The surface covered by this antibody Fv is a largely helical patch, mixing charged and nonpolar side chains, on a LuxR C-terminal-related transcriptional regulator from Actinomycetes. All structures and effects on binding described here are computed predictions, not laboratory measurements.

Target sequence: MRDRLAAADAIAPLSDRQREVLAALGHGASNHDIARQLHLTEGTVKQYVSGLMRDLGVTNRVRAALLAYQAGLTDIAHDNRDI

Starting design: VH: QVQLQESGAELVRPGASVKLSCKASGYTLNIYSMNWVKQRPGQGLEWIGNIYLGSGKANYNQKFKDKATLTVDKSSNTAYIQLSSPTSEDSAVYYCTRRGFTDAYWGQGTTLTVSA VL: DIQLTQSPALMSASPGEKVTMTCSASSSVDGVYWYQQKPRSSPKPWIYLTSNLASGVPARFSGSGSGTSYSLTISSMEAEDAATYYCQQENRARYTFGGGTKLELK

Computed backbone of the complex, before any changes:
Amino acid sequence: MRDRLAAADAIAPLSDRQREVLAALGHGASNHDIARQLHLTEGTVKQYVSGLMRDLGVTNRVRAALLAYQAGLTDIAHDNRDI
Amino acid sequence: QVQLQESGAELVRPGASVKLSCKASGYTLNIYSMNWVKQRPGQGLEWIGNIYLGSGKANYNQKFKDKATLTVDKSSNTAYIQLSSPTSEDSAVYYCTRRGFTDAYWGQGTTLTVSA
Amino acid sequence: DIQLTQSPALMSASPGEKVTMTCSASSSVDGVYWYQQKPRSSPKPWIYLTSNLASGVPARFSGSGSGTSYSLTISSMEAEDAATYYCQQENRARYTFGGGTKLELK
């Protein structure tokens, strides 16, 4: 069972840009994949990933991906044709 | 594809509370905030606030905190803005908009006219 | 909240002229977005994250800047470029729009 309420609170301070990156991490995307999807450099993606992990208080990428899943950022919505 | 459909134009008297809607289709509820933007005739864009359709959590521009209340109905993917005690200063076009890194979607705008 | 100040508020340009407008932030931001709006229409995404053109935007447009200072440039004015341009930023899930620059064809 997902603890969606606690995860939703944890991501509340993130910007929509940070949430987009976090959702991609939850789908298992590499920094290269994220950079390609969002038209960013890998260096810029690294900066976003580091920033959101700091803001979330998580120390590794696997924990960030789990939090994305728990928060529902990887849920398929009616319109999720872009994955 | 993402589509944002706003409610139709409204004509209200001062003081009569009004609620405008924005129905979303074709987008992921928990990633992106739904933003409300005010534009008076001949004036610029003002951010009122936003709301996440999944959690119902809202953020407000301080200027509008006593004027606007943002809510959602998750079952219909619809965001709402309620304007309390409208005056002529509230006559404007109200847009809903959702933005990501590389894209942005705007509703068609709802014209609100507040008249005596 | 972070304030965005656009300059000039109003400008004119003849076809072929280079156009530059600015967006200044009250404190450092990590990028701005630009929108084009024509009368009786919703704003259109134009430039995302400072310098990247939105889909369908002509190559004569460019954006640049960092920190508190950003600009939008049109290398050679075309009649269809007459519009109002808004900059926008997001910081901690809060958004701000600039006051707009109205660009008219001379």

The prefixes H: and L: mark the binder's heavy and light chains, and unprefixed residues belong to the target. Numbering runs sequentially along each chain rather than following an antibody scheme.

## Mutant 1: CDR-L1 and CDR-L3

Following L:D30Y, L:E90N and L:R92V, predicted binding falls far below that of the starting design. Originally, L:Asp30 and L:Glu90 both form salt bridges with Arg17, while L:Arg92 only grazes Pro13. Removing both acids may leave Arg17 poorly compensated, but the mutant has no reliable pose and no single mutation can be blamed.

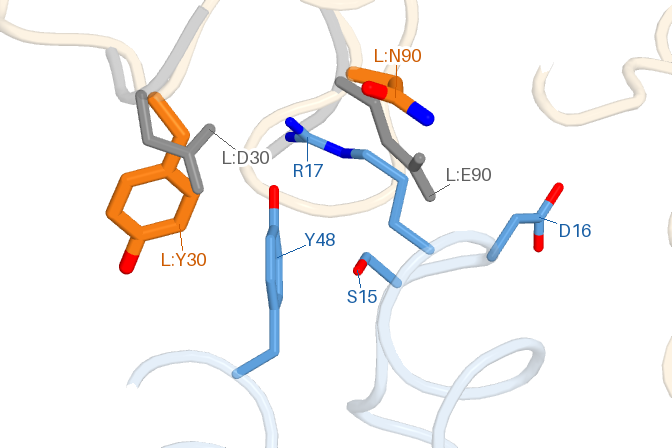
L:D30Y and L:E90N overlaid on the earlier pose near Ser15, Asp16, Arg17 and Tyr48, with old side chains gray, new ones orange and target residues blue. These views use one predicted model apiece and draw its polar contacts as dashes; a bond that most other predictions lack is treated as absent in the text.

## Mutant 2: H:Tyr32

Judged against the best design so far, H:Y32D greatly diminishes predicted binding. The CDR-H1 tyrosine rests against Glu20 and hydrogen-bonds to it. Aspartate would bring negative charge beside this acid, a plausible cause of the loss, although the mutant cannot be placed with confidence.

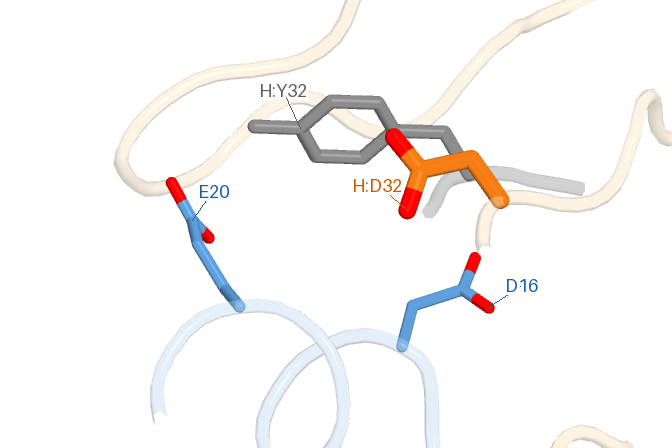
H:Y32D overlaid on the earlier pose beside Asp16 and Glu20.

## Mutant 3: H:Tyr52

Introduced into CDR-H2, H:Y52P produces essentially no change in predicted binding. Proline keeps the packing against Arg19 but lacks the tyrosine's hydrogen bond to Asp16. That bond appears dispensable, perhaps because H:Tyr32 now packs against Asp16. The starting design is retained.

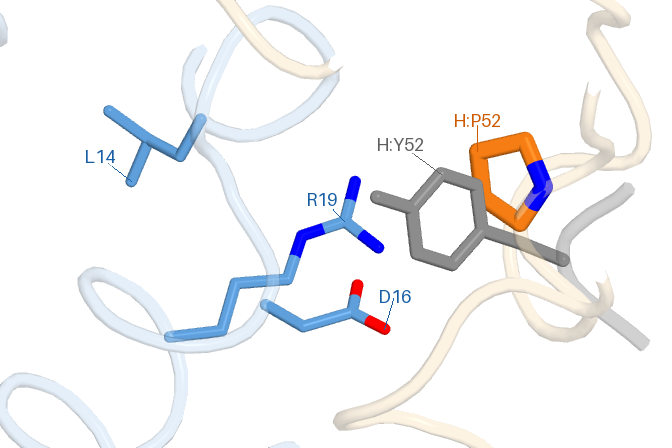
H:Y52P with Leu14, Asp16 and Arg19.

## Mutant 4: L:Asp30

The predicted affinity of L:D30L is improved, making it the best design so far. This CDR-L1 position trades its salt bridge with Arg17 for packing against Tyr48, while L:Glu90 and the H:Arg99 backbone add contacts with Arg17. With the arginine attended by other residues, nonpolar contact with the tyrosine ring may be worth more than the charge pair.

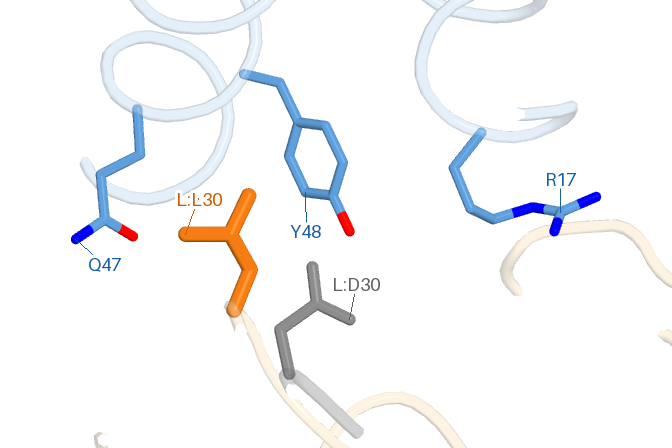
L:D30L with Arg17, Gln47 and Tyr48.

## Mutant 5: H:Phe101

The predicted effect of H:F101M is a large reduction in binding. The CDR-H3 phenylalanine fills a mostly nonpolar pocket bounded by Arg17, Glu20, Val21, Leu38, Leu40 and Tyr48. Methionine packs only against Leu38, the pose shifts, and H:Thr102 leaves His39. In this background, the flexible side chain apparently fails to hold the loop in place.

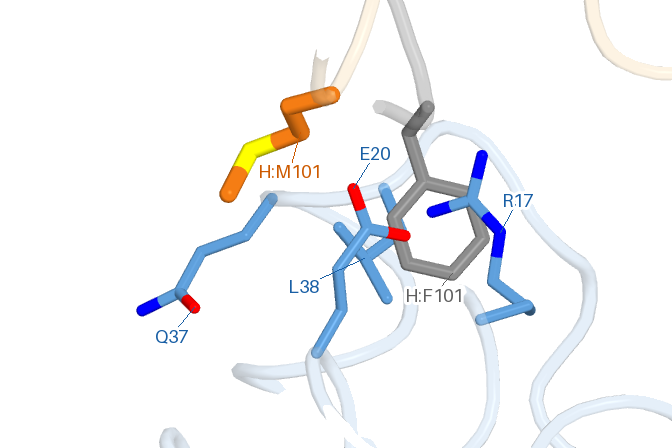
H:F101M near Arg17, Glu20, Gln37 and Leu38, with the old binder overlaid on the new pose.

## Mutant 6: CDR-H1 and CDR-H3

With H:I31Y, H:S33R and H:F101W, predicted binding weakens sharply. Tryptophan retains most of the pocket contacts, but the pose moves. H:Tyr31 gives up the isoleucine's packing on Arg19, Glu20 and Ala23 for Leu73, Ile76 and His78. H:Arg33 loses the serine's side-chain hydrogen bond to Asp16 and approaches the like-charged Arg19. Crowding and repulsion may both contribute.

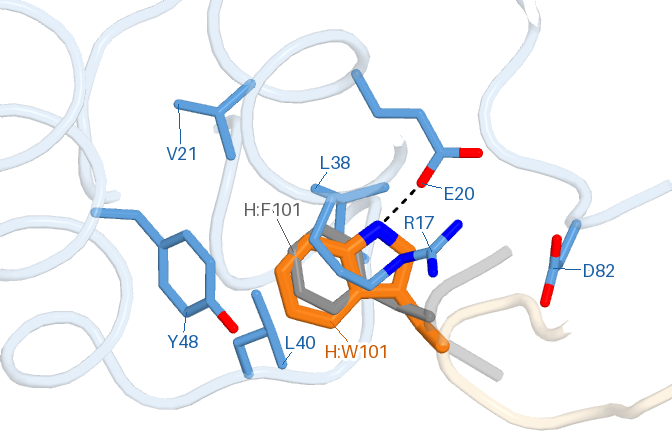
H:F101W with Arg17, Glu20, Val21, Leu38, Leu40, Tyr48 and Asp82.

## Mutant 7: H:Leu29

Following H:L29W, predicted binding is essentially unaltered, and the mutation is not kept. Neither side chain makes steady contact with the target from this CDR-H1 position, so the added bulk seems to find nothing to engage.

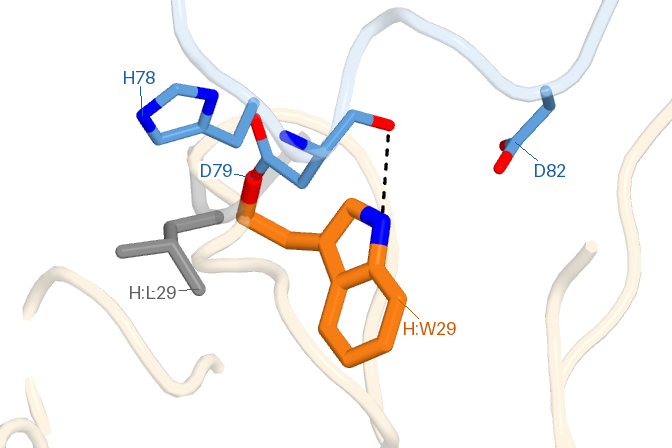
H:L29W near His78, Asp79 and Asp82.

## Mutant 8: H:Ile31

Judged against the best design so far, H:I31K confers no clear change in predicted binding. Lysine replaces packing on Arg19, Glu20 and Ala23 with a backbone hydrogen bond to Arg19 and a salt bridge to Asp79. The exchange appears roughly even, and isoleucine stays.

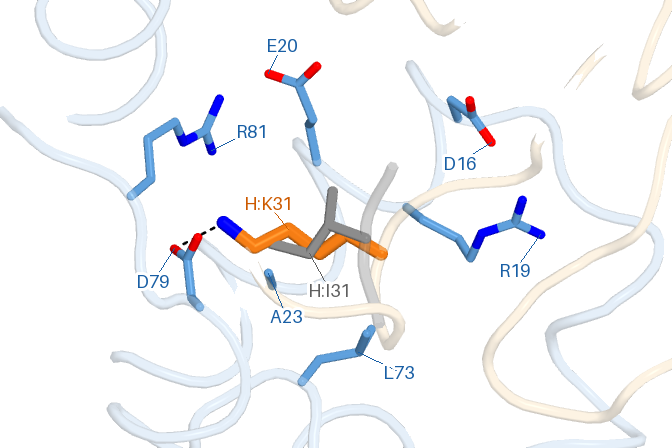
H:I31K with Asp16, Arg19, Glu20, Ala23, Leu73, Asp79 and Arg81.

## Mutant 9: CDR-H1, CDR-H3 and CDR-L2

Introduced together, H:T28N, H:F101M and L:L49M produce a gain in predicted binding, and all are carried forward. Whereas threonine only brushes His78, H:Asn28 packs against Leu73 and hydrogen-bonds to the backbone of Gly72, Leu73 and Asp75, a role suited to its amide. L:Met49 packs against Leu40 and Tyr48, which leucine scarcely reaches. H:Met101 now contacts Arg17, Leu38, Leu40 and Tyr48.

Since H:F101M alone is strongly unfavorable, its companions presumably compensate for it or help to seat it. Their individual shares are unresolved.

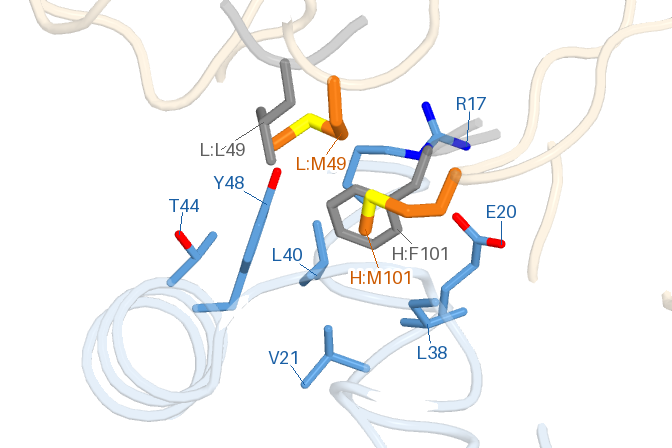
H:F101M and L:L49M with Arg17, Glu20, Val21, Leu38, Leu40, Thr44 and Tyr48.

## Mutant 10: CDR-H1 and CDR-L3

Predicted affinity for the combination of H:G26L, H:I31Y and L:Y95I is severely compromised. H:Leu26 loses the glycine's backbone hydrogen bond with His78, and H:Tyr31 keeps Glu20 and Leu73 but releases Arg19 and Ala23. L:Ile95 lacks the hydroxyl for bonding to Asp16 and Arg17. The H:Asn28 bonds to the target backbone also disappear, suggesting broad disruption that cannot be assigned to one mutation.

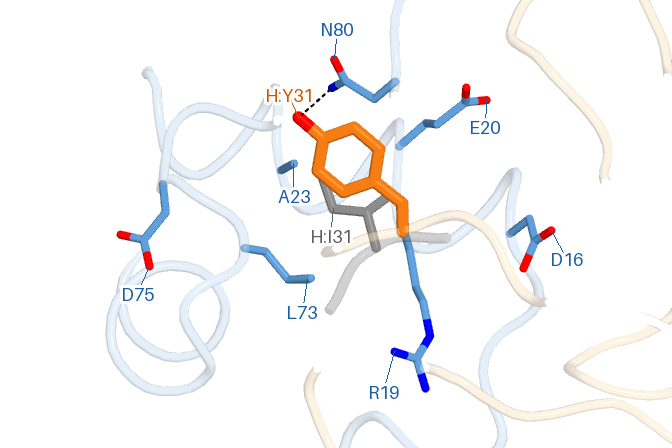
H:I31Y with Asp16, Arg19, Glu20, Ala23, Leu73, Asp75 and Asn80.

## Mutant 11: H:Leu29 beside H:Asn28

The effect of H:L29F on predicted binding is an improvement, and this mutant becomes the best design so far. Leucine now packs against His78, as does the phenylalanine replacing it, so the contacts alone do not explain the gain. A flat ring may fit the imidazole better. The earlier, neutral tryptophan was tried when this position had no steady target contact.

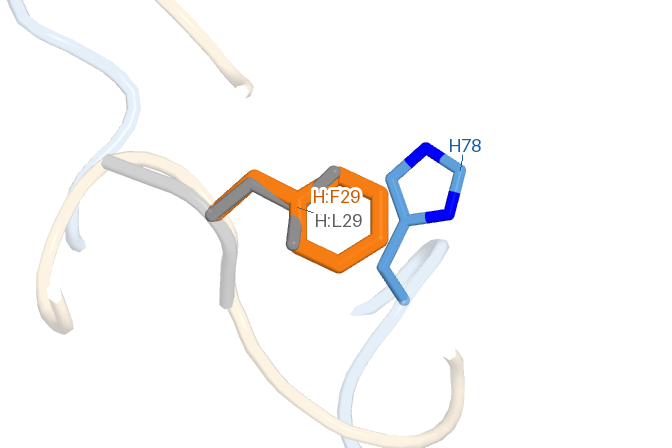
H:L29F beside His78.

## Mutant 12: CDR-H1, CDR-H3 and the light framework

With H:Y32R, H:G100Y and L:Y48L, predicted binding weakens greatly. H:Arg32 replaces the hydrogen bond to Glu20 with a salt bridge. H:Tyr100 reaches Asn80, Arg81 and Asp82, whereas glycine lies lightly against Arg17 and Glu20. Neither residue at L:48 steadily touches the target. The pose shifts, breaking bonds from H:Tyr27 to His78 and from H:Asn28 to Gly72 and Leu73, which the new contacts apparently cannot offset.

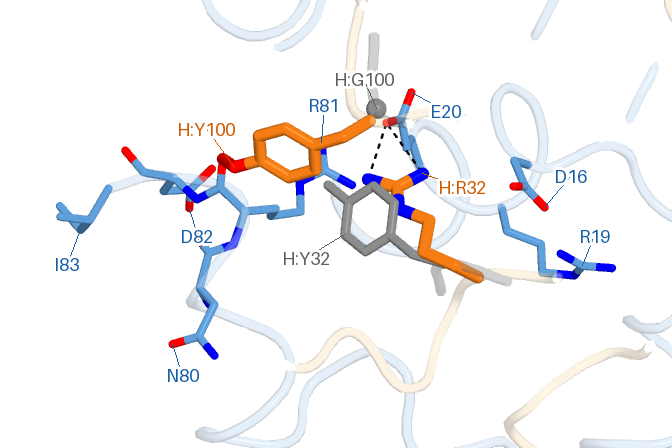
H:Y32R and H:G100Y with Asp16, Arg19, Glu20, Asn80, Arg81, Asp82 and Ile83.

## Mutant 13: H:Ile31 in isolation

Following H:I31Y alone, predicted binding is greatly reduced. Tyrosine keeps Glu20, Ala23 and Leu73 but loses Arg19. The pose moves, separating H:Phe29 from His78 and breaking the H:Asn28 bond to Leu73. Since flexible lysine was tolerated earlier, the rigid, bulky ring is the likely problem, and it may also contribute to the losses in mutants 6 and 10.

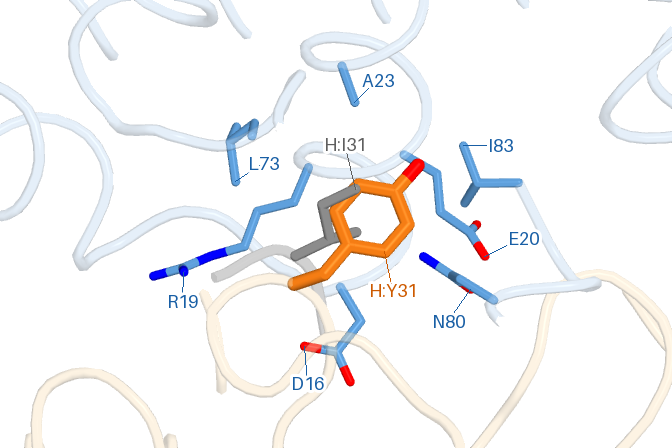
H:I31Y with Asp16, Arg19, Glu20, Ala23, Leu73, Asn80 and Ile83.

## Mutant 14: H:Tyr27

Judged against the best design so far, H:Y27W confers much weaker predicted binding. The tyrosine's backbone hydrogen-bonds to that of His78, whereas tryptophan only skims His78 and Asp82. H:Arg99 and H:Met101 also lose contacts with Arg17. The larger ring may disturb CDR-H1, with effects extending to CDR-H3.

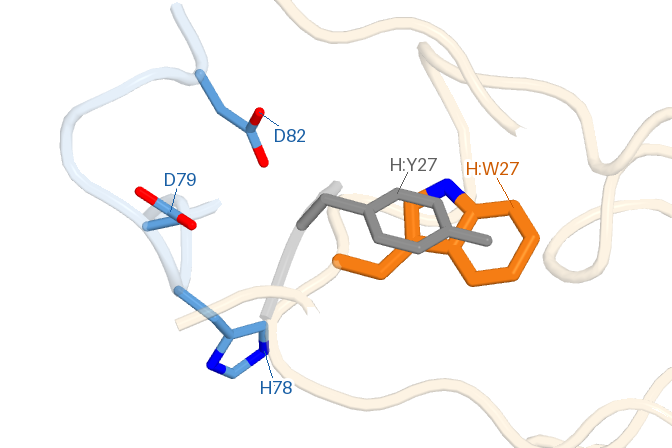
H:Y27W near His78, Asp79 and Asp82.

## Mutant 15: H:Phe29

Introduced into the best design so far, H:F29S produces a large loss in predicted binding. Serine does not maintain the packing on His78, the pose shifts, and H:Tyr27 and H:Asn28 lose bonds to His78, Gly72 and Leu73. A substantial nonpolar side chain here seems to support the neighboring hydrogen bonds.

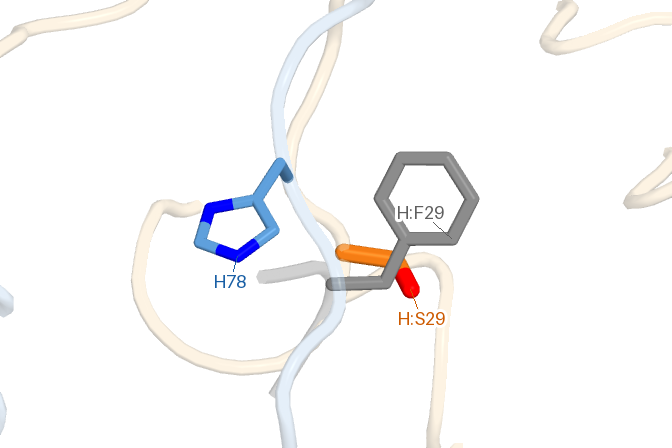
H:F29S beside His78.

## What the target favors

The best design overall is mutant 11, which carries H:T28N, H:L29F, H:F101M, L:D30L and L:L49M. It has a confidently modelled interface and is predicted to bind far better than the starting design.

Final design: VH: QVQLQESGAELVRPGASVKLSCKASGYNFNIYSMNWVKQRPGQGLEWIGNIYLGSGKANYNQKFKDKATLTVDKSSNTAYIQLSSPTSEDSAVYYCTRRGMTDAYWGQGTTLTVSA VL: DIQLTQSPALMSASPGEKVTMTCSASSSVLGVYWYQQKPRSSPKPWIYMTSNLASGVPARFSGSGSGTSYSLTISSMEAEDAATYYCQQENRARYTFGGGTKLELK

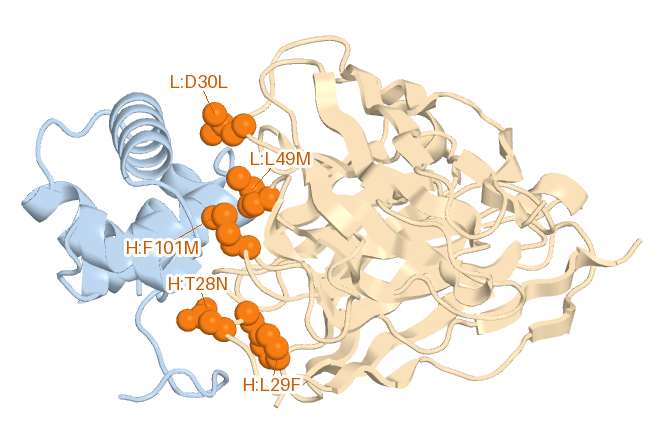
The final complex, with the target pale blue, the binder pale orange and side chains that differ from the start as orange spheres.

The predictions favor a binder that holds three regions together. Around Asp16, Arg17 and Glu20, they retain polar partners: the hydroxyls of H:Tyr32, H:Ser33 and L:Tyr95 and the carboxylate of L:Glu90. Around Leu38, Leu40 and Tyr48, they favor nonpolar side chains at L:30, L:49 and H:101, with methionine at H:101 succeeding only alongside H:Asn28 and L:Met49. Along the loop from Gly72 to His78, they favor backbone pairing by H:Tyr27, an amide at H:28 and phenylalanine at H:29, with compact H:Ile31 bridging Leu73 to Arg19 and Ala23.

The predictions disfavor aspartate at H:32, tyrosine at H:31, tryptophan at H:27 and serine at H:29. New salt bridges alone do not assure stronger predicted binding, particularly when the surrounding packing and backbone hydrogen bonds are lost.